Mutating an antibody Fv against a DUF1918 protein from Agromyces

An arginine on a loop of the target meets the antibody's light chain from several directions, through both its charged tip and its backbone. Beside that loop, the target's strands present a cluster of aromatic side chains to the heavy chain. The target is a DUF1918 domain-containing protein from Agromyces, and the sequence used here may be just one domain of it. All structures and effects on binding described here are predicted by computer, and none has been measured at the bench.

Target sequence: MEVIELRQTRELAAGDTLVNVHGRRFEVTKLVRVGRGIRVHYLTPEGDPGFFTAAPDAMSRVAAPIVVGSHAA

Starting Fv: VH: QVQLQQSGTELKKPGASVKISCKATGYDVVNYKMEWIKQRPGHGLEWIGEIFAQFVVINYNENFKGKATFTANTSSNTVYMQLSSLTSEDSAVYYCARQGRRPYLDYWGQGTLVTVSA VL: DIVMTQSQKFMSTSVGDRVSVTCKASQNIEDFLAWYQEKPGQSPKTLIYSTSTRFSGVPDRFTGSASGTDFTLTITNVQSEDLAEYFCQQGYDYLLTFGGGTKLEIK

In silico complex, binder last:
Amino acid sequence: MEVIELRQTRELAAGDTLVNVHGRRFEVTKLVRVGRGIRVHYLTPEGDPGFFTAAPDAMSRVAAPIVVGSHAA
Amino acid sequence: QVQLQQSGTELKKPGASVKISCKATGYDVVNYKMEWIKQRPGHGLEWIGEIFAQFVVINYNENFKGKATFTANTSSNTVYMQLSSLTSEDSAVYYCARQGRRPYLDYWGQGTLVTVSA
Amino acid sequence: DIVMTQSQKFMSTSVGDRVSVTCKASQNIEDFLAWYQEKPGQSPKTLIYSTSTRFSGVPDRFTGSASGTDFTLTITNVQSEDLAEYFCQQGYDYLLTFGGGTKLEIK
Repeated sequence: MEVIELRQTRELAAGDTLVNVHGRRFEVTKLVRVGRGIRVHYLTPEGDPGFFTAAPDAMSRVAAPIVVGSHAA
Repeated sequence: QVQLQQSGTELKKPGASVKISCKATGYDVVNYKMEWIKQRPGHGLEWIGEIFAQFVVINYNENFKGKATFTANTSSNTVYMQLSSLTSEDSAVYYCARQGRRPYLDYWGQGTLVTVSA
Repeated sequence: DIVMTQSQKFMSTSVGDRVSVTCKASQNIEDFLAWYQEKPGQSPKTLIYSTSTRFSGVPDRFTGSASGTDFTLTITNVQSEDLAEYFCQQGYDYLLTFGGGTKLEIK
């Protein structure tokens, strides 16, 4: 069982699932600090690589397993 | 086939706000970052910020925080920038531009002239 | 902020010449460098991305190269329609920054 939450870029990790507004799911593969930002690498549902760079405190839509502490806030 | 069509020229008084639209055709705005660029004569190109509607990611240039706000309407395939509390320093041509799969701007809107005068 | 410097604001050339527009980054930006052409009365158009890759439809007389943080747009066999301002842009960080531009005039 999963929930959709907003998560800061600095809190993302490899293996996280980003979910777009159409419900498509993208796997985070790597995070790299670049300048003031974080480059988030991902795979599309088709398996193609992509990335975006964002401020550490910028929010993203993440599918997260329901666990104790996942609802904090 | 990709086209970005911006809303038309705006004449505004100081203290007003303006909302510029950027309608995309030929692709889904969700799938690519949209950049906003300010151009004044003699000042070159200045990055305002961007919206990546795919993941609801918004990045602002620090100089435009509190000045610019980005939104998107995915059903109309349109991205918006609102500028608040306008001053004469906000008089410029404003572009929307799509970021490609690499961080470059592959398609540009035609520009929107905003003139702020008392 | 990553500063992009185009030290020459104006350049003059003649049809058939070879000209180089330079751009220096204030730090290593890997290959995240693009070149744009802005003709009078038109919005910018993409020429080069990833330092040396031509955008679709761009003539092969436009080439991009780099040495460290020094980036170069080279135009060979210059044509009258190349009258434009040329800007570099880095995309290494989410904070995009542009060079100040170089206006190319055709004698």

HC and LC mark the antibody's heavy and light chains, each numbered sequentially from its first residue. In the starting model, CDR-H2 lies against the strands that carry target Phe26, Tyr42 and Phe52, while CDR-L3 covers target Arg36 and the stretch from Thr53 to Ala55. Each step mutates the running best and is compared with it, beginning with the starting Fv.

1. Tryptophan goes in place of LC Leu95, a CDR-L3 residue that rests against target Arg36. The design ranks about level with the running best, and the mutation is not kept. The tryptophan rests on the same arginine, and LC Asp93 now packs there too. An indole is a reasonable partner for arginine's flat, charged end, but here it seems to do little that leucine does not.

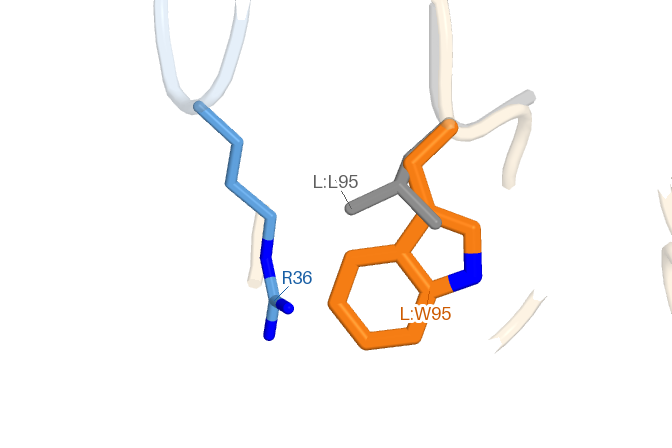
Tryptophan in place of LC Leu95 beside target Arg36, with the old side chain in gray, the new one in orange and the target in blue. Here and below, any dashes link polar atoms that lie close in one sampled model; the discussion ignores those that don't recur across predictions.

2. Leucine in place of LC Tyr94 changes a CDR-L3 side chain that spans target Arg36, Gly37, Thr53, Ala54 and Ala55. This underperforms in silico and is dropped. Leucine holds the Thr53 to Ala55 stretch but no longer reaches Arg36 or Gly37, and LC Asp93 loses its hydrogen bond to the Gly37 backbone. HC Gln54 gains a backbone hydrogen bond with target Val21. A plausible reading is that the ring bridges two segments of the target more fully than a shorter, branched side chain can.

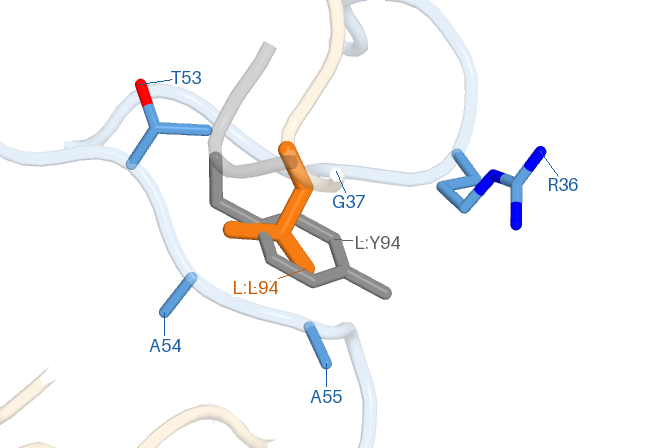
Leucine in place of LC Tyr94, with target Arg36, Gly37 and Thr53 to Ala55.

3. Next comes serine in place of LC Asp93, which hydrogen-bonds from CDR-L3 to the backbone of target Arg36 and Gly37. The ranking hardly moves, so aspartate stays. Serine instead packs on target Val34 and bonds to its backbone. Across the interface, HC Gln54 makes the backbone bond with target Val21, and HC Phe55 adds contact with target Val19 and Asn20. The loop apparently offers a small polar residue more than one way to bond, and a negative charge does not look essential.

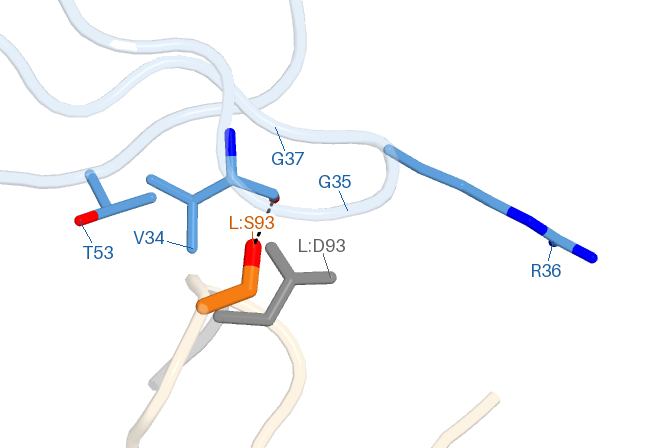
Serine in place of LC Asp93, with target Val34 to Gly37 and Thr53.

4. This step pairs two CDR-H2 mutations, leucine in place of HC Gln54 and alanine in place of HC Val56. The glutamine hydrogen-bonds to target Asn20 and packs on Asn20 and Phe26, while the valine touches target Arg61. Together they are expected to hurt, and neither is retained. Both new residues keep the old packing partners, but the bond to Asn20 disappears, as does one between HC Asp28 and target His22. Leucine has no polar group to offer an asparagine, which may matter, although the smaller alanine could share the blame.

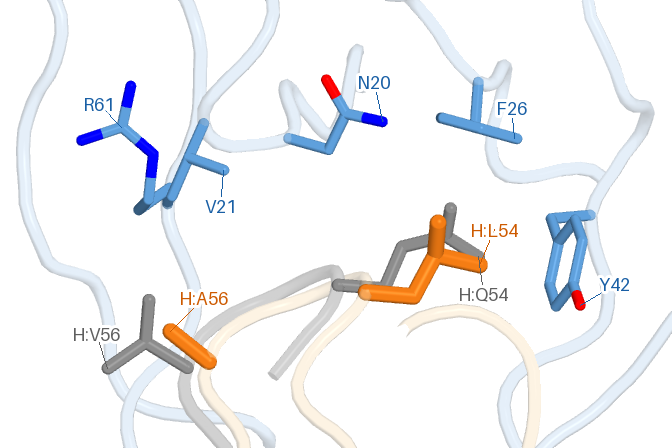
Leucine in place of HC Gln54 and alanine in place of HC Val56, with target Asn20, Val21, Phe26, Tyr42 and Arg61.

5. Phenylalanine in place of LC Tyr94 removes only the hydroxyl from the ring that covers target Arg36, Gly37 and Thr53 to Ala55. No real change in binding is predicted, and tyrosine remains. Phenylalanine reproduces the whole footprint, which suggests that the ring does the work at this position and the hydroxyl adds little.

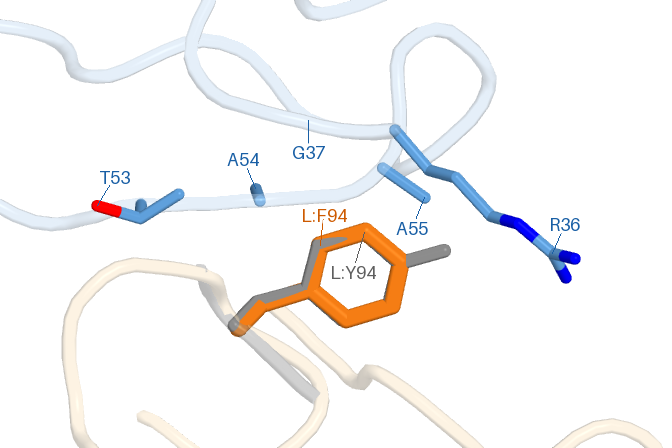
Phenylalanine in place of LC Tyr94, with target Arg36, Gly37 and Thr53 to Ala55.

6. Isoleucine in place of HC Val30 is combined with tryptophan in place of LC Leu95. The valine, in CDR-H1, packs on target Val21 and His22, and the leucine on target Arg36. The pair outperforms in silico and becomes the running best. Each larger side chain keeps its predecessor's partners. HC Gln54 gains the backbone bond with target Val21, and HC Phe55 extends to target Val19 and Asn20, while the links from HC Asp28 to target His22 and from HC Pro103 to target Phe51 are lost. Tryptophan alone was neutral in step 1, so the benefit may come from isoleucine or from the combination. The added CDR-H2 contacts are an incomplete explanation, since step 3 had them too.

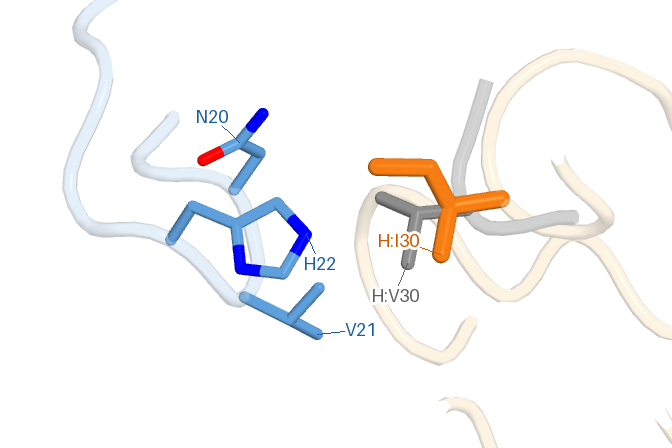
Isoleucine in place of HC Val30, with target Asn20, Val21 and His22.

7. In CDR-L2, histidine goes in place of LC Phe55, which has no consistent contact with the target. The result ranks neither higher nor lower to any real degree and is set aside. Histidine also stays clear of the target, so the extra polarity probably has nothing there to act on.

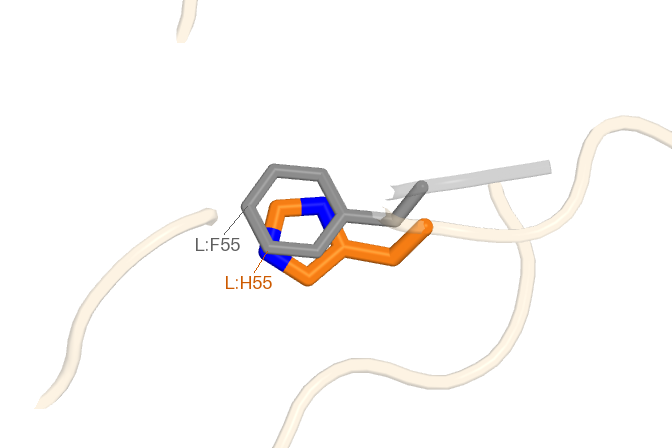
Histidine in place of LC Phe55, with no target residue near enough to draw.

8. Valine in place of HC Ile58 trims a methylene from a CDR-H2 residue that only grazes target Ala58. The design ranks lower, and isoleucine is kept. Valine grazes the same alanine, so the contacts do not explain the drop. Isoleucine may help support the shape of the loop.

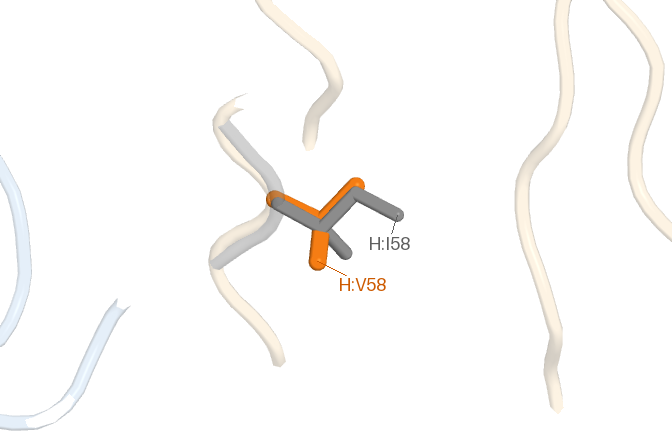
Valine in place of HC Ile58, with no target residue within drawing range.

9. Tyrosine in place of HC Ile58 comes with serine in place of LC Tyr94. The first position brushes target Ala58, and the second covers target Arg36, Gly37 and Thr53 to Ala55. This combination underperforms badly in silico and is discarded. The new tyrosine finds no steady partner, and serine touches only Thr53. HC Lys33 loses its bond to the Thr53 backbone, and HC Ile30 and Gln54 lose their hold on target Val21. New packing of HC Lys33 on target Phe52 and HC Pro103 on target Phe51 does not compensate. Removing the LC ring is a likely cost, but position 58 has also proved sensitive, and the two effects cannot be separated.

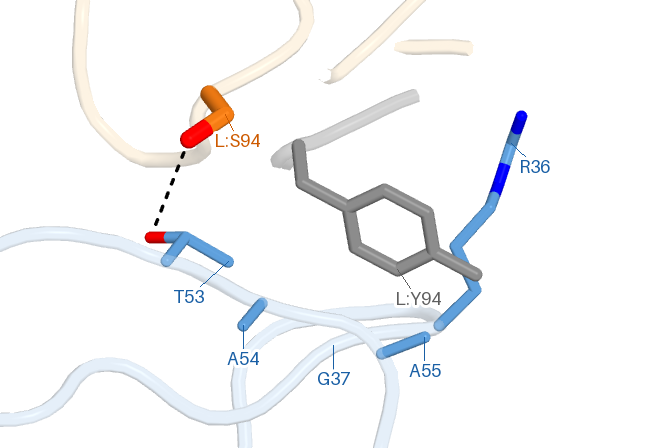
Serine in place of LC Tyr94, with target Arg36, Gly37 and Thr53 to Ala55.

10. Methionine goes in place of HC Phe55, the CDR-H2 ring that sits among target Leu18, Val19, Asn20, Phe26 and Phe52. It is expected to hurt a great deal and is not carried forward. Methionine touches Leu18, Phe26, Tyr42 and Phe52 but misses Val19 and Asn20. Its neighbors suffer too: HC Gln54 loses its hydrogen bonds to target Asn20 and Val21, and HC Val57 leaves target Ser60. A rigid, flat ring probably fills this aromatic patch and holds the loop in position better than a flexible chain does.

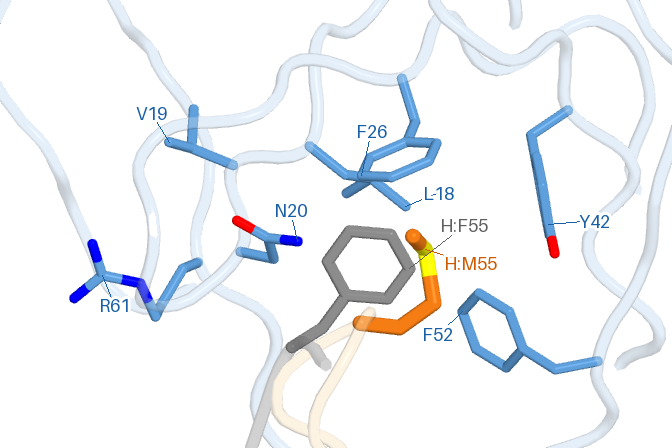
Methionine in place of HC Phe55, with target Leu18 to Asn20, Phe26, Tyr42, Phe52 and Arg61.

11. Leucine in place of HC Phe55 puts a branched side chain where the ring meets target Leu18 to Asn20, Phe26 and Phe52. The design ranks far lower, so phenylalanine stays. Leucine reaches only Leu18, Phe26 and Phe52. HC Gln54 and Val57 suffer the same losses as with methionine, although HC Pro103 regains target Phe51. Taken together, these two results suggest that the patch needs the size and shape of a ring as well as a nonpolar surface.

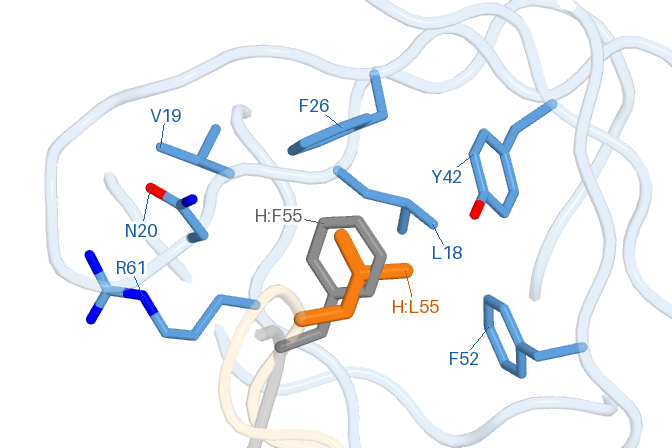
Leucine in place of HC Phe55, with target Leu18 to Asn20, Phe26, Tyr42, Phe52 and Arg61.

12. Here the mutation is tyrosine in place of HC Gln54, which packs on and hydrogen-bonds to target Asn20 and pairs backbone to backbone with target Val21. In silico it underperforms, and it is dropped. Tyrosine keeps those interactions and adds target Phe26, while HC Val56 meets target Val21 and HC Lys65 forms a salt bridge with target Asp57. However, HC Ile30 loses target Val21, HC Phe55 loses target Val19, and HC Val57 loses target Ser60. The bulkier residue may shift its neighbors, so that preserving the hydrogen bonds is not enough.

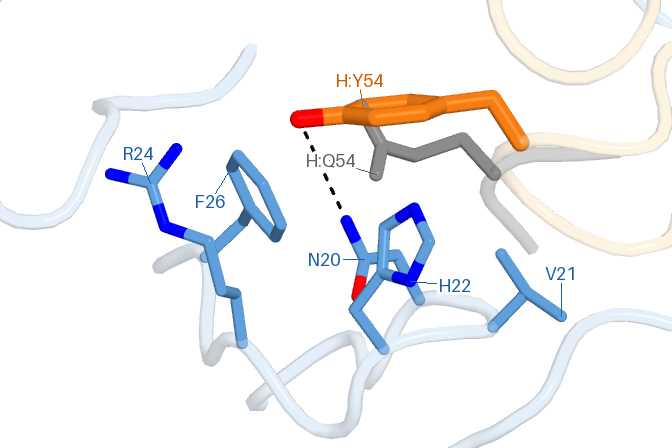
Tyrosine in place of HC Gln54, with target Asn20 to His22, Arg24 and Phe26.

13. Valine in place of LC Ile29 shortens a CDR-L1 residue that has no regular contact with the target. The mutation is expected to help, and this design takes over as the running best. Valine makes no steady contact either, and the only interface change is the loss of a backbone hydrogen bond from LC Tyr92 to target Arg39. The contacts leave the gain unexplained, though a change in how the light-chain loops settle is possible.

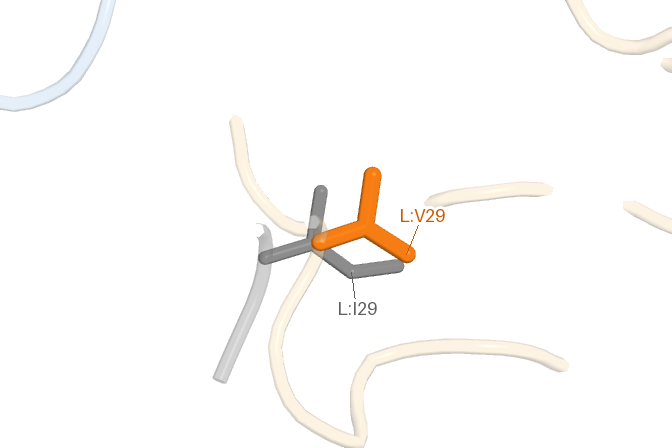
Valine in place of LC Ile29, with no target residue close enough to show.

14. Serine in place of HC Ala53 accompanies arginine in place of HC Gln54. The alanine lightly touches target Val21, and the glutamine bonds to target Asn20 and the Val21 backbone. The pair ranks much lower and is rejected. Serine has no steady contact, while arginine leaves Asn20 and Val21 to pack on target Phe26 and hydrogen-bond to target Tyr42. HC Phe55 loses target Val19 and Asn20. Contacts do appear elsewhere, from HC Ile30 to target Asn20, LC Phe32 to target Phe51 and LC Tyr92 to target Arg39. The long arginine may draw CDR-H2 away from the Asn20 strand, but serine could also contribute.

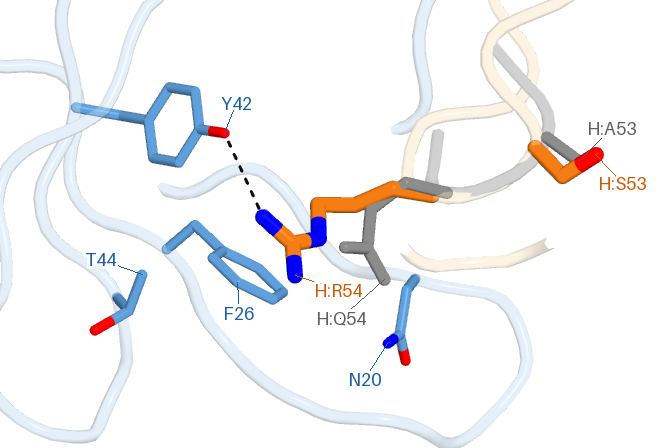
Arginine in place of HC Gln54 and serine in place of HC Ala53, with target Asn20, Phe26, Tyr42 and Thr44.

15. Both chains change, with tyrosine in place of HC Phe52 and glutamate in place of LC Tyr94. The HC ring packs on target Phe52, and the LC ring on target Arg36, Gly37 and Thr53 to Ala55. The combination is expected to hurt, so both original residues remain. The new tyrosine keeps its partner and adds a hydrogen bond to target Tyr42. Glutamate bonds to the Gly37 backbone and retains most of the packing, and LC Tyr92 regains its bond to target Arg39. Yet target Arg36 loses its contacts with LC positions 93, 94 and 95. That loss may outweigh the new bonds, although neither mutation is tested alone. An acid placed near this arginine does not necessarily form a salt bridge.

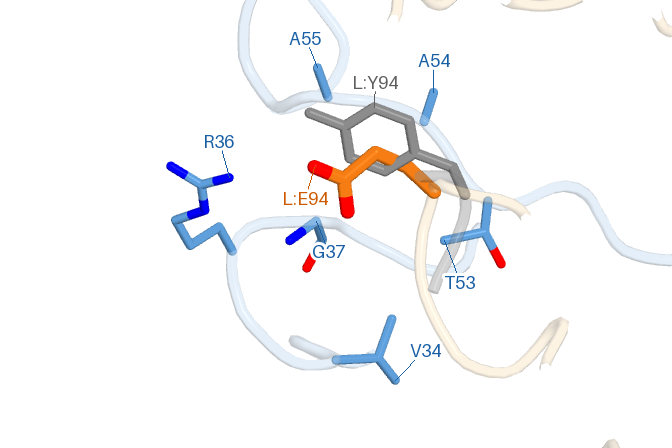
Glutamate in place of LC Tyr94, with target Val34, Arg36, Gly37 and Thr53 to Ala55.

16. Phenylalanine in place of LC Tyr94 returns, now on a running best that carries HC Ile30, LC Val29 and LC Trp95. The tyrosine still spans target Arg36, Gly37 and Thr53 to Ala55. The two designs perform about equally in silico, and tyrosine is retained. As in step 5, the footprint is unchanged, which strengthens the case that the hydroxyl is dispensable.

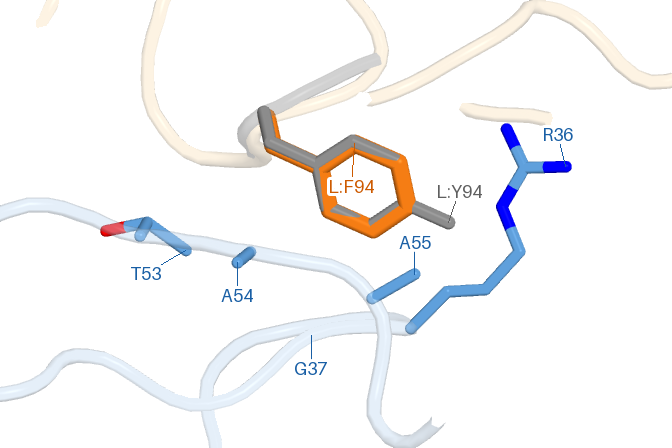
Phenylalanine in place of LC Tyr94, again with target Arg36, Gly37 and Thr53 to Ala55.

17. Within CDR-L3, arginine goes in place of LC Tyr92, which packs on target Val34, and leucine in place of LC Tyr94, which links target Arg36 and Gly37 to the Thr53 to Ala55 stretch. The ranking is essentially unchanged, and the pair is not adopted. Arginine only skims target Val34 and Gly35, and leucine again covers just Thr53 to Ala55. The contacts do not show why leucine is tolerated here when it ranked lower in step 2. The arginine or the mutations kept since then may compensate, so the preference for a ring appears to depend on context.

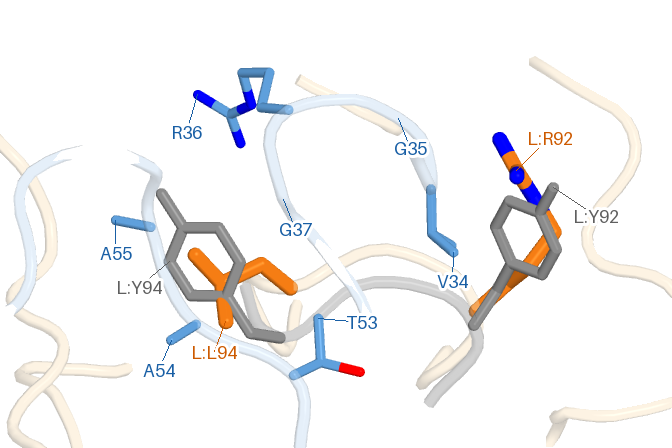
Leucine in place of LC Tyr94 and arginine in place of LC Tyr92, with target Val34 to Gly37 and Thr53 to Ala55.

18. Alanine in place of LC Phe32 removes a CDR-L1 ring that by now makes only glancing contact with target Arg39. The design ranks higher and becomes the running best. Alanine has no steady target contact, but LC Asp93 gains packing on target Val34. Removing a bulky, little-used ring may give CDR-L3 room to settle against the target.

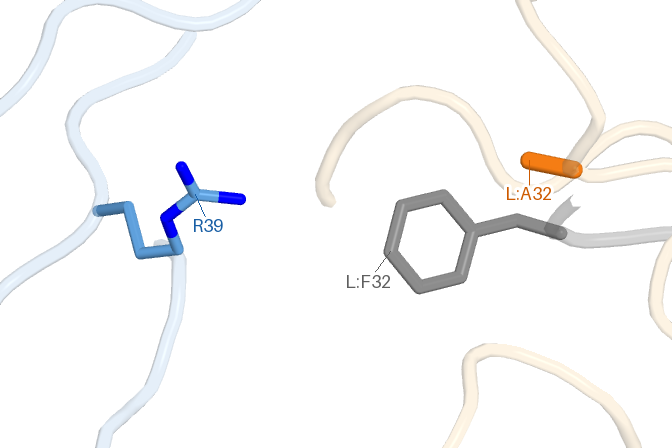
Alanine in place of LC Phe32, with target Arg39.

The design from step 18 is the best overall. It ranks far higher than the starting Fv, and its interface is predicted with confidence. It carries isoleucine in place of HC Val30, valine in place of LC Ile29, alanine in place of LC Phe32 and tryptophan in place of LC Leu95.

Final Fv: VH: QVQLQQSGTELKKPGASVKISCKATGYDVINYKMEWIKQRPGHGLEWIGEIFAQFVVINYNENFKGKATFTANTSSNTVYMQLSSLTSEDSAVYYCARQGRRPYLDYWGQGTLVTVSA VL: DIVMTQSQKFMSTSVGDRVSVTCKASQNVEDALAWYQEKPGQSPKTLIYSTSTRFSGVPDRFTGSASGTDFTLTITNVQSEDLAEYFCQQGYDYWLTFGGGTKLEIK

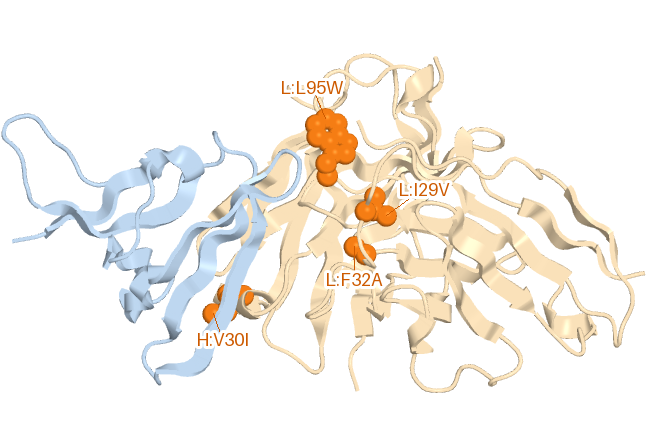
The whole final complex, with the target in pale blue, the antibody in pale orange and the side chains that differ from the start as orange spheres.

The predictions favor a binder that holds this target with CDR-H2 and CDR-L3. The clearest requirement is the phenylalanine at HC 55, set among target Leu18 to Asn20, Phe26, Tyr42 and Phe52, where methionine and leucine are both predicted to be very costly. Beside it, HC 54 does best as glutamine, a polar residue of moderate size that bonds to target Asn20, and HC 58 as isoleucine. HC Phe52 and Val57 add nonpolar packing on target Phe52, while HC Lys33 and Asn59 bond to the target backbone at Thr53 and, for Asn59, Ala55. Of these supporting residues, only HC Phe52 is varied, and never alone.

On the light chain, the predictions generally favor tyrosine or phenylalanine at LC 94, bridging target Arg36 and Gly37 to Thr53 through Ala55. LC 93 accepts aspartate or serine. Target Arg36 is further held by a salt bridge from LC Asp1 and by LC Trp95, whose predicted benefit appears only together with HC Ile30. In CDR-L1, the smaller valine at LC 29 and alanine at LC 32 are favored, although neither steadily touches the target. The changes to avoid, by these predictions, are replacing the HC 55 ring with an aliphatic chain, adding bulk at HC 54, and accepting new hydrogen bonds at the expense of the packing around target Arg36.